Researcher: This site on a Campylobacter CoA-binding domain protein mixes exposed loop backbone with helices bearing both greasy and charged side chains. A nanobody has to cover that surface while replacing the hydrogen bonds of the water it displaces.

The target sequence is: MQNVIDTILKTAKNIAVVGLSPDCAKSSFQVAQFLQNEGFKIYPIYPKENEILGEKVYRNLGEIKDKIDLVLMFRKGEVANELLPLLIEKKIPNFWLQLEIFNDEVKEKCKNLDINFIQNKCIMIEYQNRKNNARA

The starting nanobody is: QWQLVESGGGLVQAGGSLRLSCTASGFTFRNLLLGWYRQTAGNEREWVALINMFGITNYADSVKGRFTISRDNAKNTVYLQMNSLKPEDTAVYYCTAKFFSSDEAERTYWGQGTPVTVSS

Predicted complex (target, then binder):
């Protein structure tokens, strides 16, 4: 788990963020803003708005033509079932469900696919832990 | 149990400054989104300023350039420096602390509020 997380954070550049709220008081916004400030390219996926964090908003993962390295999901765990076929089709290697979000069915499926699956962890906290350890 | 306690409110003339403080007991601020909201009579609470665990800030347009939020995790305290105050800044100011989770399951902790009155 830790080695996989370290690899994701070192290699990912283009991150599709599913359920990225335009409300800056929401965790999804705060985490996405943090990642953007750290140099990651954010692709917001949300049912409303045309722009979030200065980036074009997409209505679904299938609309994104650019290569995506990581799907970061803030929606209910059941949504991961709907996203997995798109990750497979688009050959997206990393799928991350945020803190308190679980989908054990998709987790088991990802074991037989070339997809790294993370759940119930905050990518922002994991990134900071990695930076702190590198400085020690 | 947890508690958030605001201080520093009061009466000030337009153009003046106040510094609000909010201290937590029963939990630590380290990994929390901290903020200030305000409420004028007859209206819902509105966000004013937010600061995350890495010091990244967001401000409402109405206060940008005049208010500064900061945090001191070692003292479990969040601050709001309010400069160039206007009568429309008159409100009860509430500090908040929020755990990072899914947007649907977020929990916000609120302080009791500290009144600020800006006279013309």
């Amino acid at each position: 788990m830790q080695n996989v997380i370290d690899t994701i954070l070192k290699t990912a550049k283009n991150i599709a963020v599913v359920g990225l709220s335009p409300d800056c008081a929401k965790s999804s916004f705060q985490v996405a803003q943090f990642l953007q400030n750290e140099g990651f390219k954010i692709y917001p996926i949300y049912p409303k708005e045309n722009e979030i964090l200065g980036e074009k908003v997409y209505r679904n993962l299938g609309e994104i033509k650019d290569k995506i390295d990581l799907v970061l999901m803030f929606r209910k765990g059941e949504v991961a079932n709907e996203l997995l076929p798109l990750l497979i089709e688009k050959k997206i290697p990393n799928f991350w469900l945020q803190l308190e979000i679980f989908n054990d069915e998709v987790k088991e499926k990802c074991k037989n696919l070339d997809i790294n699956f993370i759940q119930n962890k905050c990518i922002m906290i994991e990134y900071q832990n990695r930076k702190n350890n590198a400085r020690a | 149990q947890w508690q958030l306690v605001e201080s520093g409110g009061g009466l000030v003339q337009a153009g003046g400054s106040l510094r609000l403080s909010c201290t937590a007991s029963g939990f630590t601020f380290r990994n929390l989104l901290l903020g200030w909201y305000r409420q004028t009579a007859g209206n819902e609470r509105e966000w004013v300023a937010l600061i995350n665990m890495f010091g990244i800030t967001n401000y409402a347009d109405s206060v940008k350039g005049r208010f500064t939020i900061s945090r001191d995790n070692a003292k479990n305290t969040v601050y709001l420096q309010m400069n160039s105050l206007k009568p429309e800044d008159t409100a009860v100011y509430y500090c908040t602390a929020k755990f990072f989770s899914s947007d649907e399951a977020e929990r916000t902790y609120w302080g009791q509020g500290t009144p600020v009155t800006v006279s013309s």

How do they meet?

Modeller: All structures and binding outcomes here are computed predictions, not measurements. Numbering is sequential along each chain, not by an antibody scheme. The binder's CDR2 reaches from target Cys24 and Ala25 across to helical Phe34 and Met124, while CDR3 hydrogen-bonds to target Ser27 and Ser28. Each variant is compared with the reference, the best design so far.

Researcher: What does S102A do in CDR3?

Modeller: It is predicted to be tolerated, with no clear gain, so serine stays. Alanine keeps the contact with target Ile101 and adds a main-chain hydrogen bond to Leu99, suggesting the hydroxyl is dispensable.

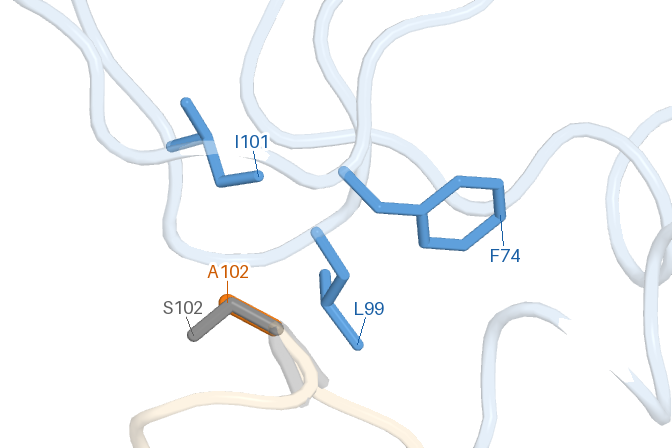
S102A beside target Phe74, Leu99 and Ile101, with the old side chain gray, the new one orange and target residues blue. Dashes in these pictures mark polar contacts in a single prediction; the discussion ignores those that don't recur across predictions.

Researcher: And L50Y in CDR2?

Modeller: Predicted binding is weaker. Leucine rests against target Cys24 and Ala25, whereas the tyrosine variant cannot be placed reliably. The ring may be too bulky there.

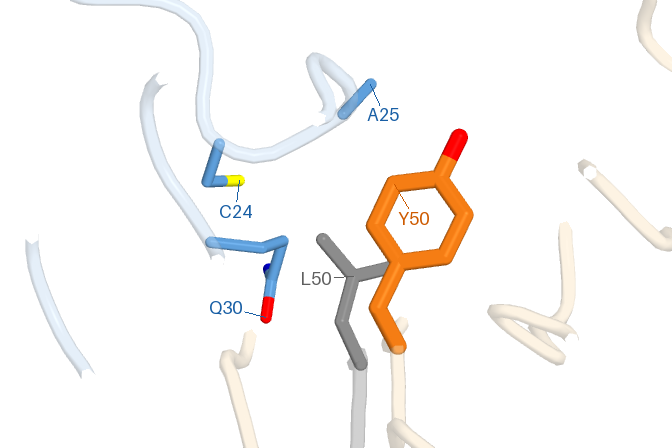
L50Y near target Cys24, Ala25 and Gln30.

Researcher: What about F54E with N58G, both in CDR2?

Modeller: The pair is predicted to be very damaging, and no dependable structure emerges. It removes a ring lying against target Phe34, Met124 and Gln128, and an amide that touches Cys24 and hydrogen-bonds to Gln33. Either mutation could be responsible.

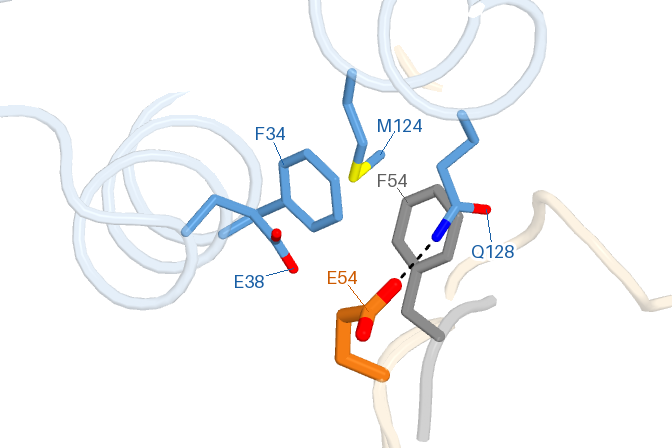
F54E among target Phe34, Glu38, Met124 and Gln128.

Researcher: How do F100N and E104P fare in CDR3?

Modeller: Predicted binding is about the same, and the reference stands. Binder Phe100 lies against target Ser27, Gln30 and Met124; asparagine only grazes Ser27 and Met124. Proline gives up glutamate's contact with target Lys76, and binder Asp103 loses packing too. The contacts don't explain why this costs so little.

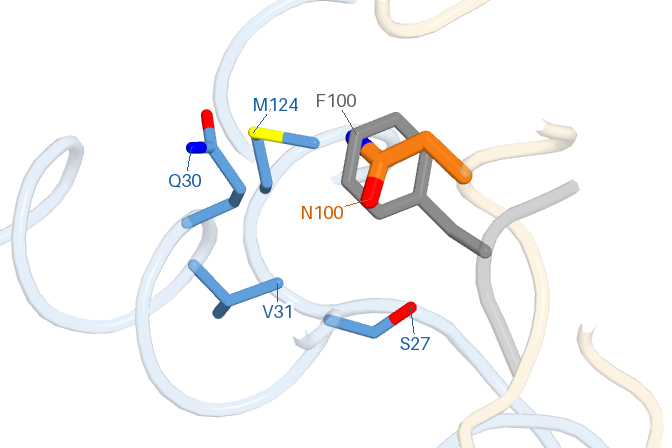
F100N near target Ser27, Gln30 and Met124.

Researcher: And N58L alone?

Modeller: It is predicted to weaken binding greatly, leaving the pose uncertain. Leucine is close to asparagine in size, but its side chain cannot hydrogen-bond to target Gln33, so polarity probably matters here.

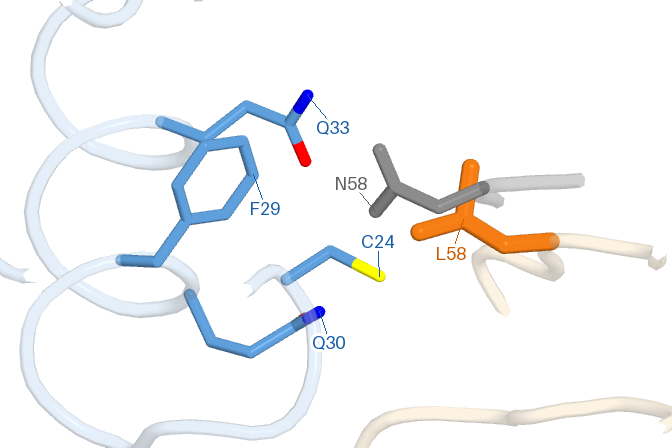
N58L beside target Cys24, Gln30 and Gln33.

Researcher: What happens with S101V and R107H in CDR3?

Modeller: This variant is predicted to bind worse. Valine keeps serine's backbone hydrogen bond to target Ser27, and neither residue at binder position 107 makes a lasting contact. Nearby, binder Ser102 and Asp103 stop packing against target Ile101 and Ser28, respectively, perhaps because the loop rearranges.

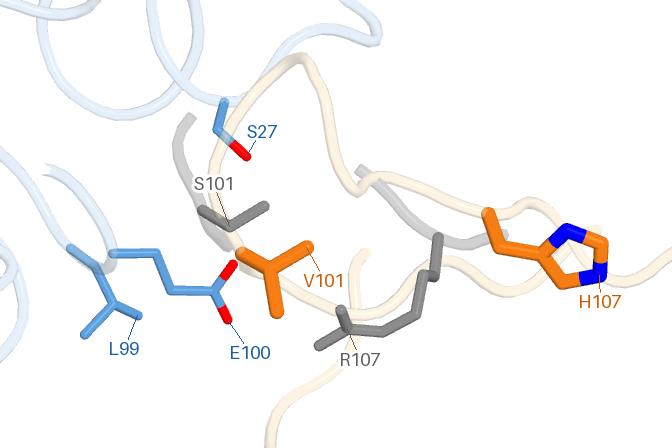
S101V and R107H with target Ser27, Leu99 and Glu100.

Researcher: And L50T with E106T?

Modeller: Predicted binding is much weaker, with no reliable placement. Threonine offers target Cys24 and Ala25 less nonpolar surface than leucine. In CDR3, it replaces a longer glutamate that touches target Lys26 and hydrogen-bonds to Ser27. The effects cannot be separated.

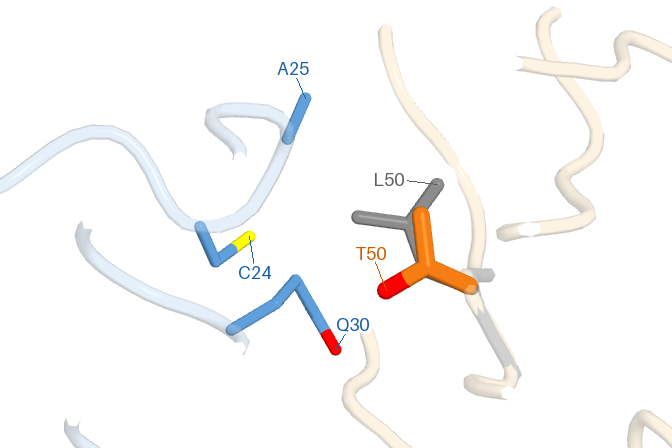
L50T laid onto the reference pose, near target Cys24, Ala25 and Gln30.

Researcher: What about L50K with S101N?

Modeller: Together they are predicted to be severely damaging. Without a trustworthy structure, the fate of the backbone bond from binder position 101 to target Ser27 is unknown. Burying a charge against target Cys24 and Ala25 is a plausible cost, though this pair doesn't isolate it.

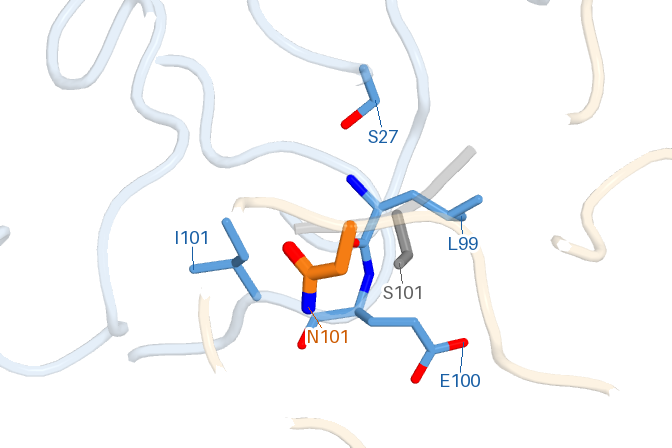
S101N near target Ser27, Leu99 and Glu100.

Researcher: How does M53I in CDR2 do with S101T?

Modeller: The variant is predicted to bind worse, despite added contacts. Isoleucine keeps methionine's contact with target Ile125 and adds Met124; threonine retains the backbone bond to target Ser27 and reaches Glu100. Both branch at the beta carbon, as valine does, and might strain their loops, but the contacts offer no explanation.

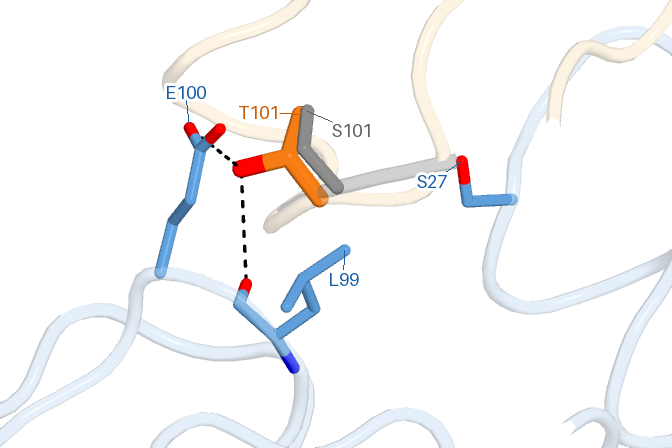
S101T beside target Ser27, Leu99 and Glu100.

Researcher: And F54R?

Modeller: It is predicted to strengthen binding and becomes the reference. Arginine loses the ring's contact with target Met124 but still lies against Phe34, while its tip forms a salt bridge with Glu38 and a hydrogen bond with Gln128. That apparently outweighs hydrogen bonds lost from binder Asn52 and Glu106. The target's acidic Glu38 might also have repelled glutamate in the F54E variant.

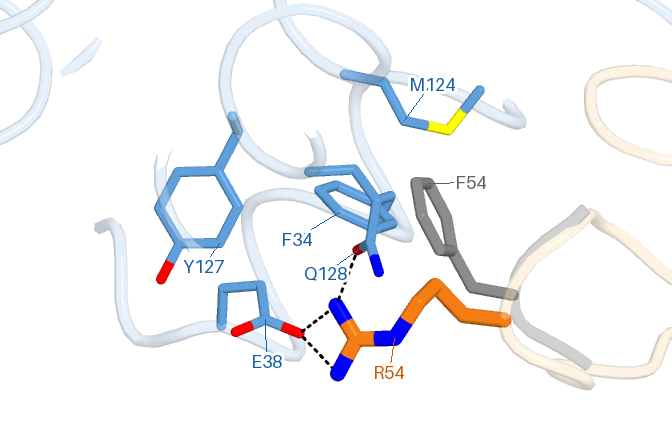
F54R among target Phe34, Glu38, Met124 and Gln128.

Researcher: With that carried forward, what does N58H do?

Modeller: It is predicted to be tolerated, and the reference keeps asparagine. Histidine preserves the contacts with target Cys24 and Gln33, touches Phe29 and hydrogen-bonds to Gln30, although binder Ile56 loses packing. Set beside leucine, this supports a need for hydrogen bonding here.

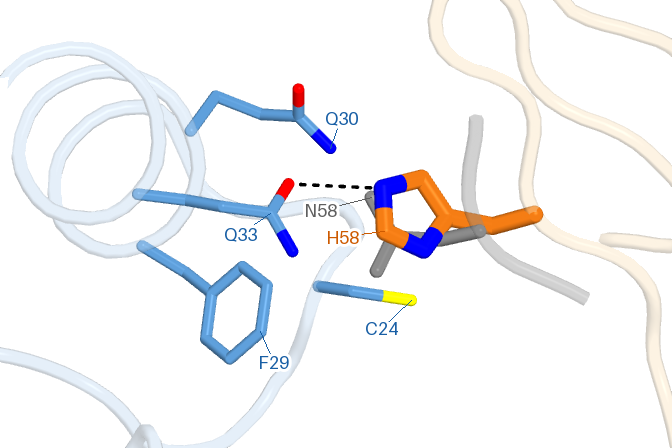
N58H beside target Cys24, Phe29, Gln30 and Gln33.

Researcher: And F100G with D103T?

Modeller: Predicted binding is far weaker, and the complex has no well-defined arrangement. Glycine removes the ring against target Met124 and may loosen CDR3. Threonine replaces an aspartate that hydrogen-bonds to the backbone of target Ser27 and Ser28, at the start of a helix, where negative charge is generally favorable. Either loss could matter.

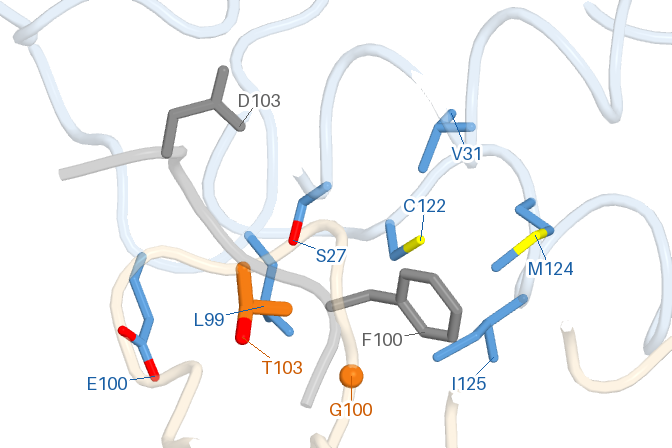
F100G and D103T laid onto the reference pose, near target Ser27, Leu99 and Met124.

Researcher: What about S102F with A105V in CDR3?

Modeller: Predicted binding is essentially unchanged, so neither is kept. Phenylalanine still touches target Ile101 and adds Phe74 and Glu100, but loses the reference's main-chain bond to Leu99, perhaps an even trade. Valine, like alanine, only brushes target Glu100.

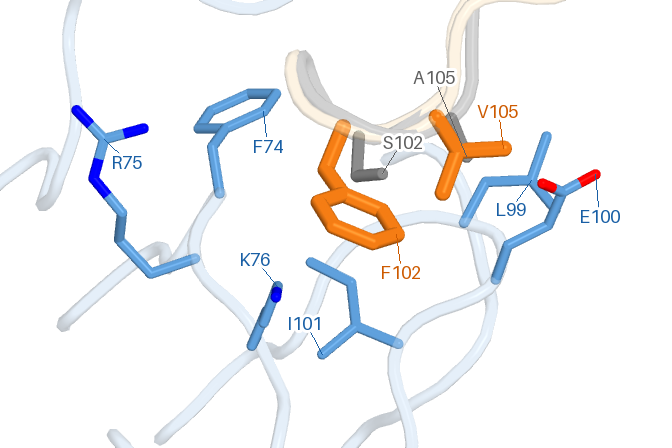
S102F and A105V near target Phe74, Leu99, Glu100 and Ile101.

Researcher: And N52F in CDR2?

Modeller: It is predicted to weaken binding. Asparagine skims target Gln30 and Phe34; phenylalanine reaches Met124, and the nanobody shifts. New contacts form, but binder Trp47 and Leu50 lose target Cys24, and binder Leu33 loses target Gln30. The ring seems not to fit the earlier arrangement.

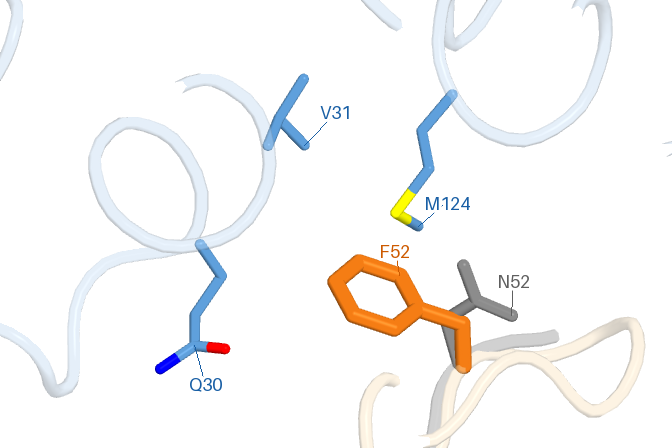
N52F near target Gln30, Val31 and Met124, with the old binder laid onto the new pose.

Researcher: How do F100L and S101N fare?

Modeller: The pair is predicted to be advantageous, and both enter the reference. Leucine covers target Ser27, Gln30 and Met124 as phenylalanine does. Asparagine keeps the backbone bond to target Ser27, adding contact with Leu99 and a hydrogen bond to Glu100. Neither earns sole credit, but lysine now looks the likelier problem in the L50K and S101N variant.

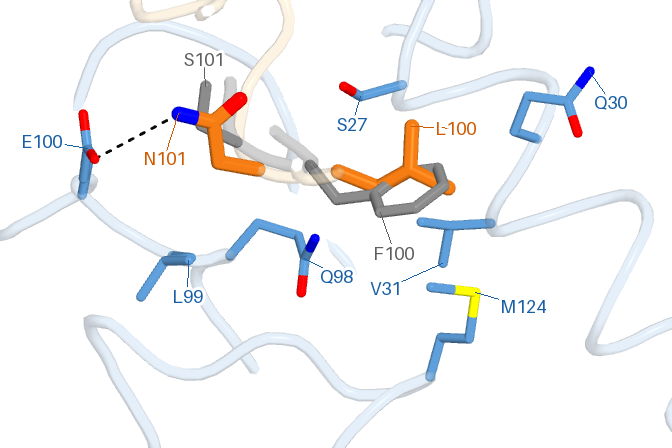
F100L and S101N among target Ser27, Gln30, Leu99, Glu100 and Met124.

Researcher: And M53L with N101S, which restores serine?

Modeller: Predicted binding is stronger, making this the reference. Leucine retains methionine's current contacts with target Met124 and Gln128 and adds Phe34, a suitably nonpolar partner. Serine loses the hydrogen bond to target Glu100 but lies against it and Leu99, with backbone bonds to Ser27 and Gln98. Either mutation could supply the gain.

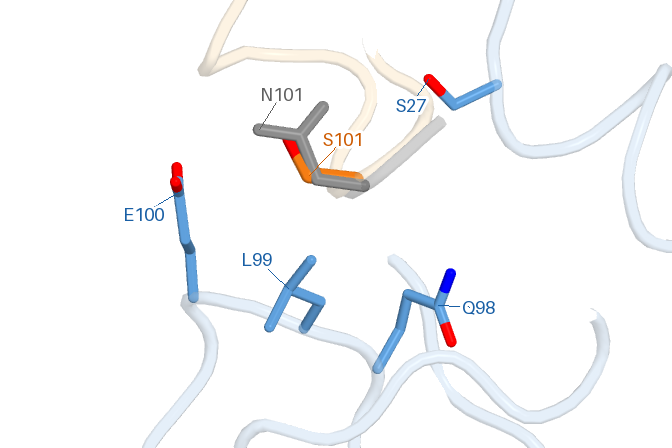
N101S beside target Ser27, Gln98, Leu99 and Glu100.

Researcher: Which design is best overall?

Modeller: This one, carrying M53L, F54R and F100L. It is predicted to bind far better than the start, with a confidently modelled interface.

Its sequence is: QWQLVESGGGLVQAGGSLRLSCTASGFTFRNLLLGWYRQTAGNEREWVALINLRGITNYADSVKGRFTISRDNAKNTVYLQMNSLKPEDTAVYYCTAKFLSSDEAERTYWGQGTPVTVSS

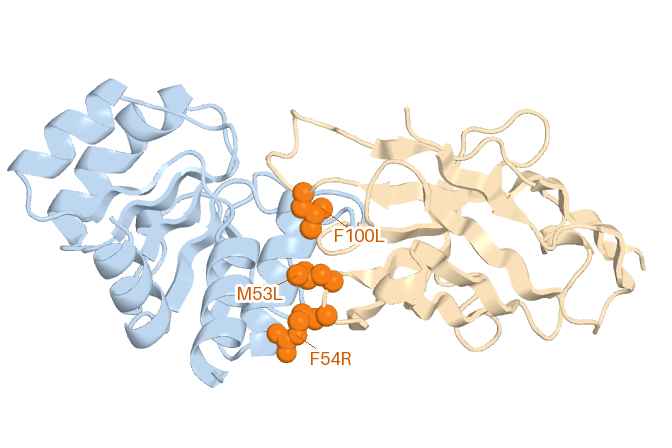
The final complex, with the target pale blue, the binder pale orange and the M53L, F54R and F100L side chains as orange spheres.

Researcher: What does this target want from a binder?

Modeller: In CDR2, the predictions favor leucine at 50 against target Cys24 and Ala25, a hydrogen-bonding side chain at 58 near target Gln30 and Gln33, and arginine at 54 to span target Phe34 and Glu38. Leucines at binder positions 53 and 100 suit the surface around target Met124, though neither is tested alone. In CDR3, the favored design keeps Ser101 and Asp103 bonded to the target's Ser27 region, while position 102 accepts small or aromatic residues.

The predictions disfavor tyrosine at binder position 50, phenylalanine at 52 and leucine at 58. With less certainty, because these come in pairs, they also argue against lysine or threonine at 50, glutamate at 54, beta-branching at 101, and glycine at 100 combined with the loss of Asp103.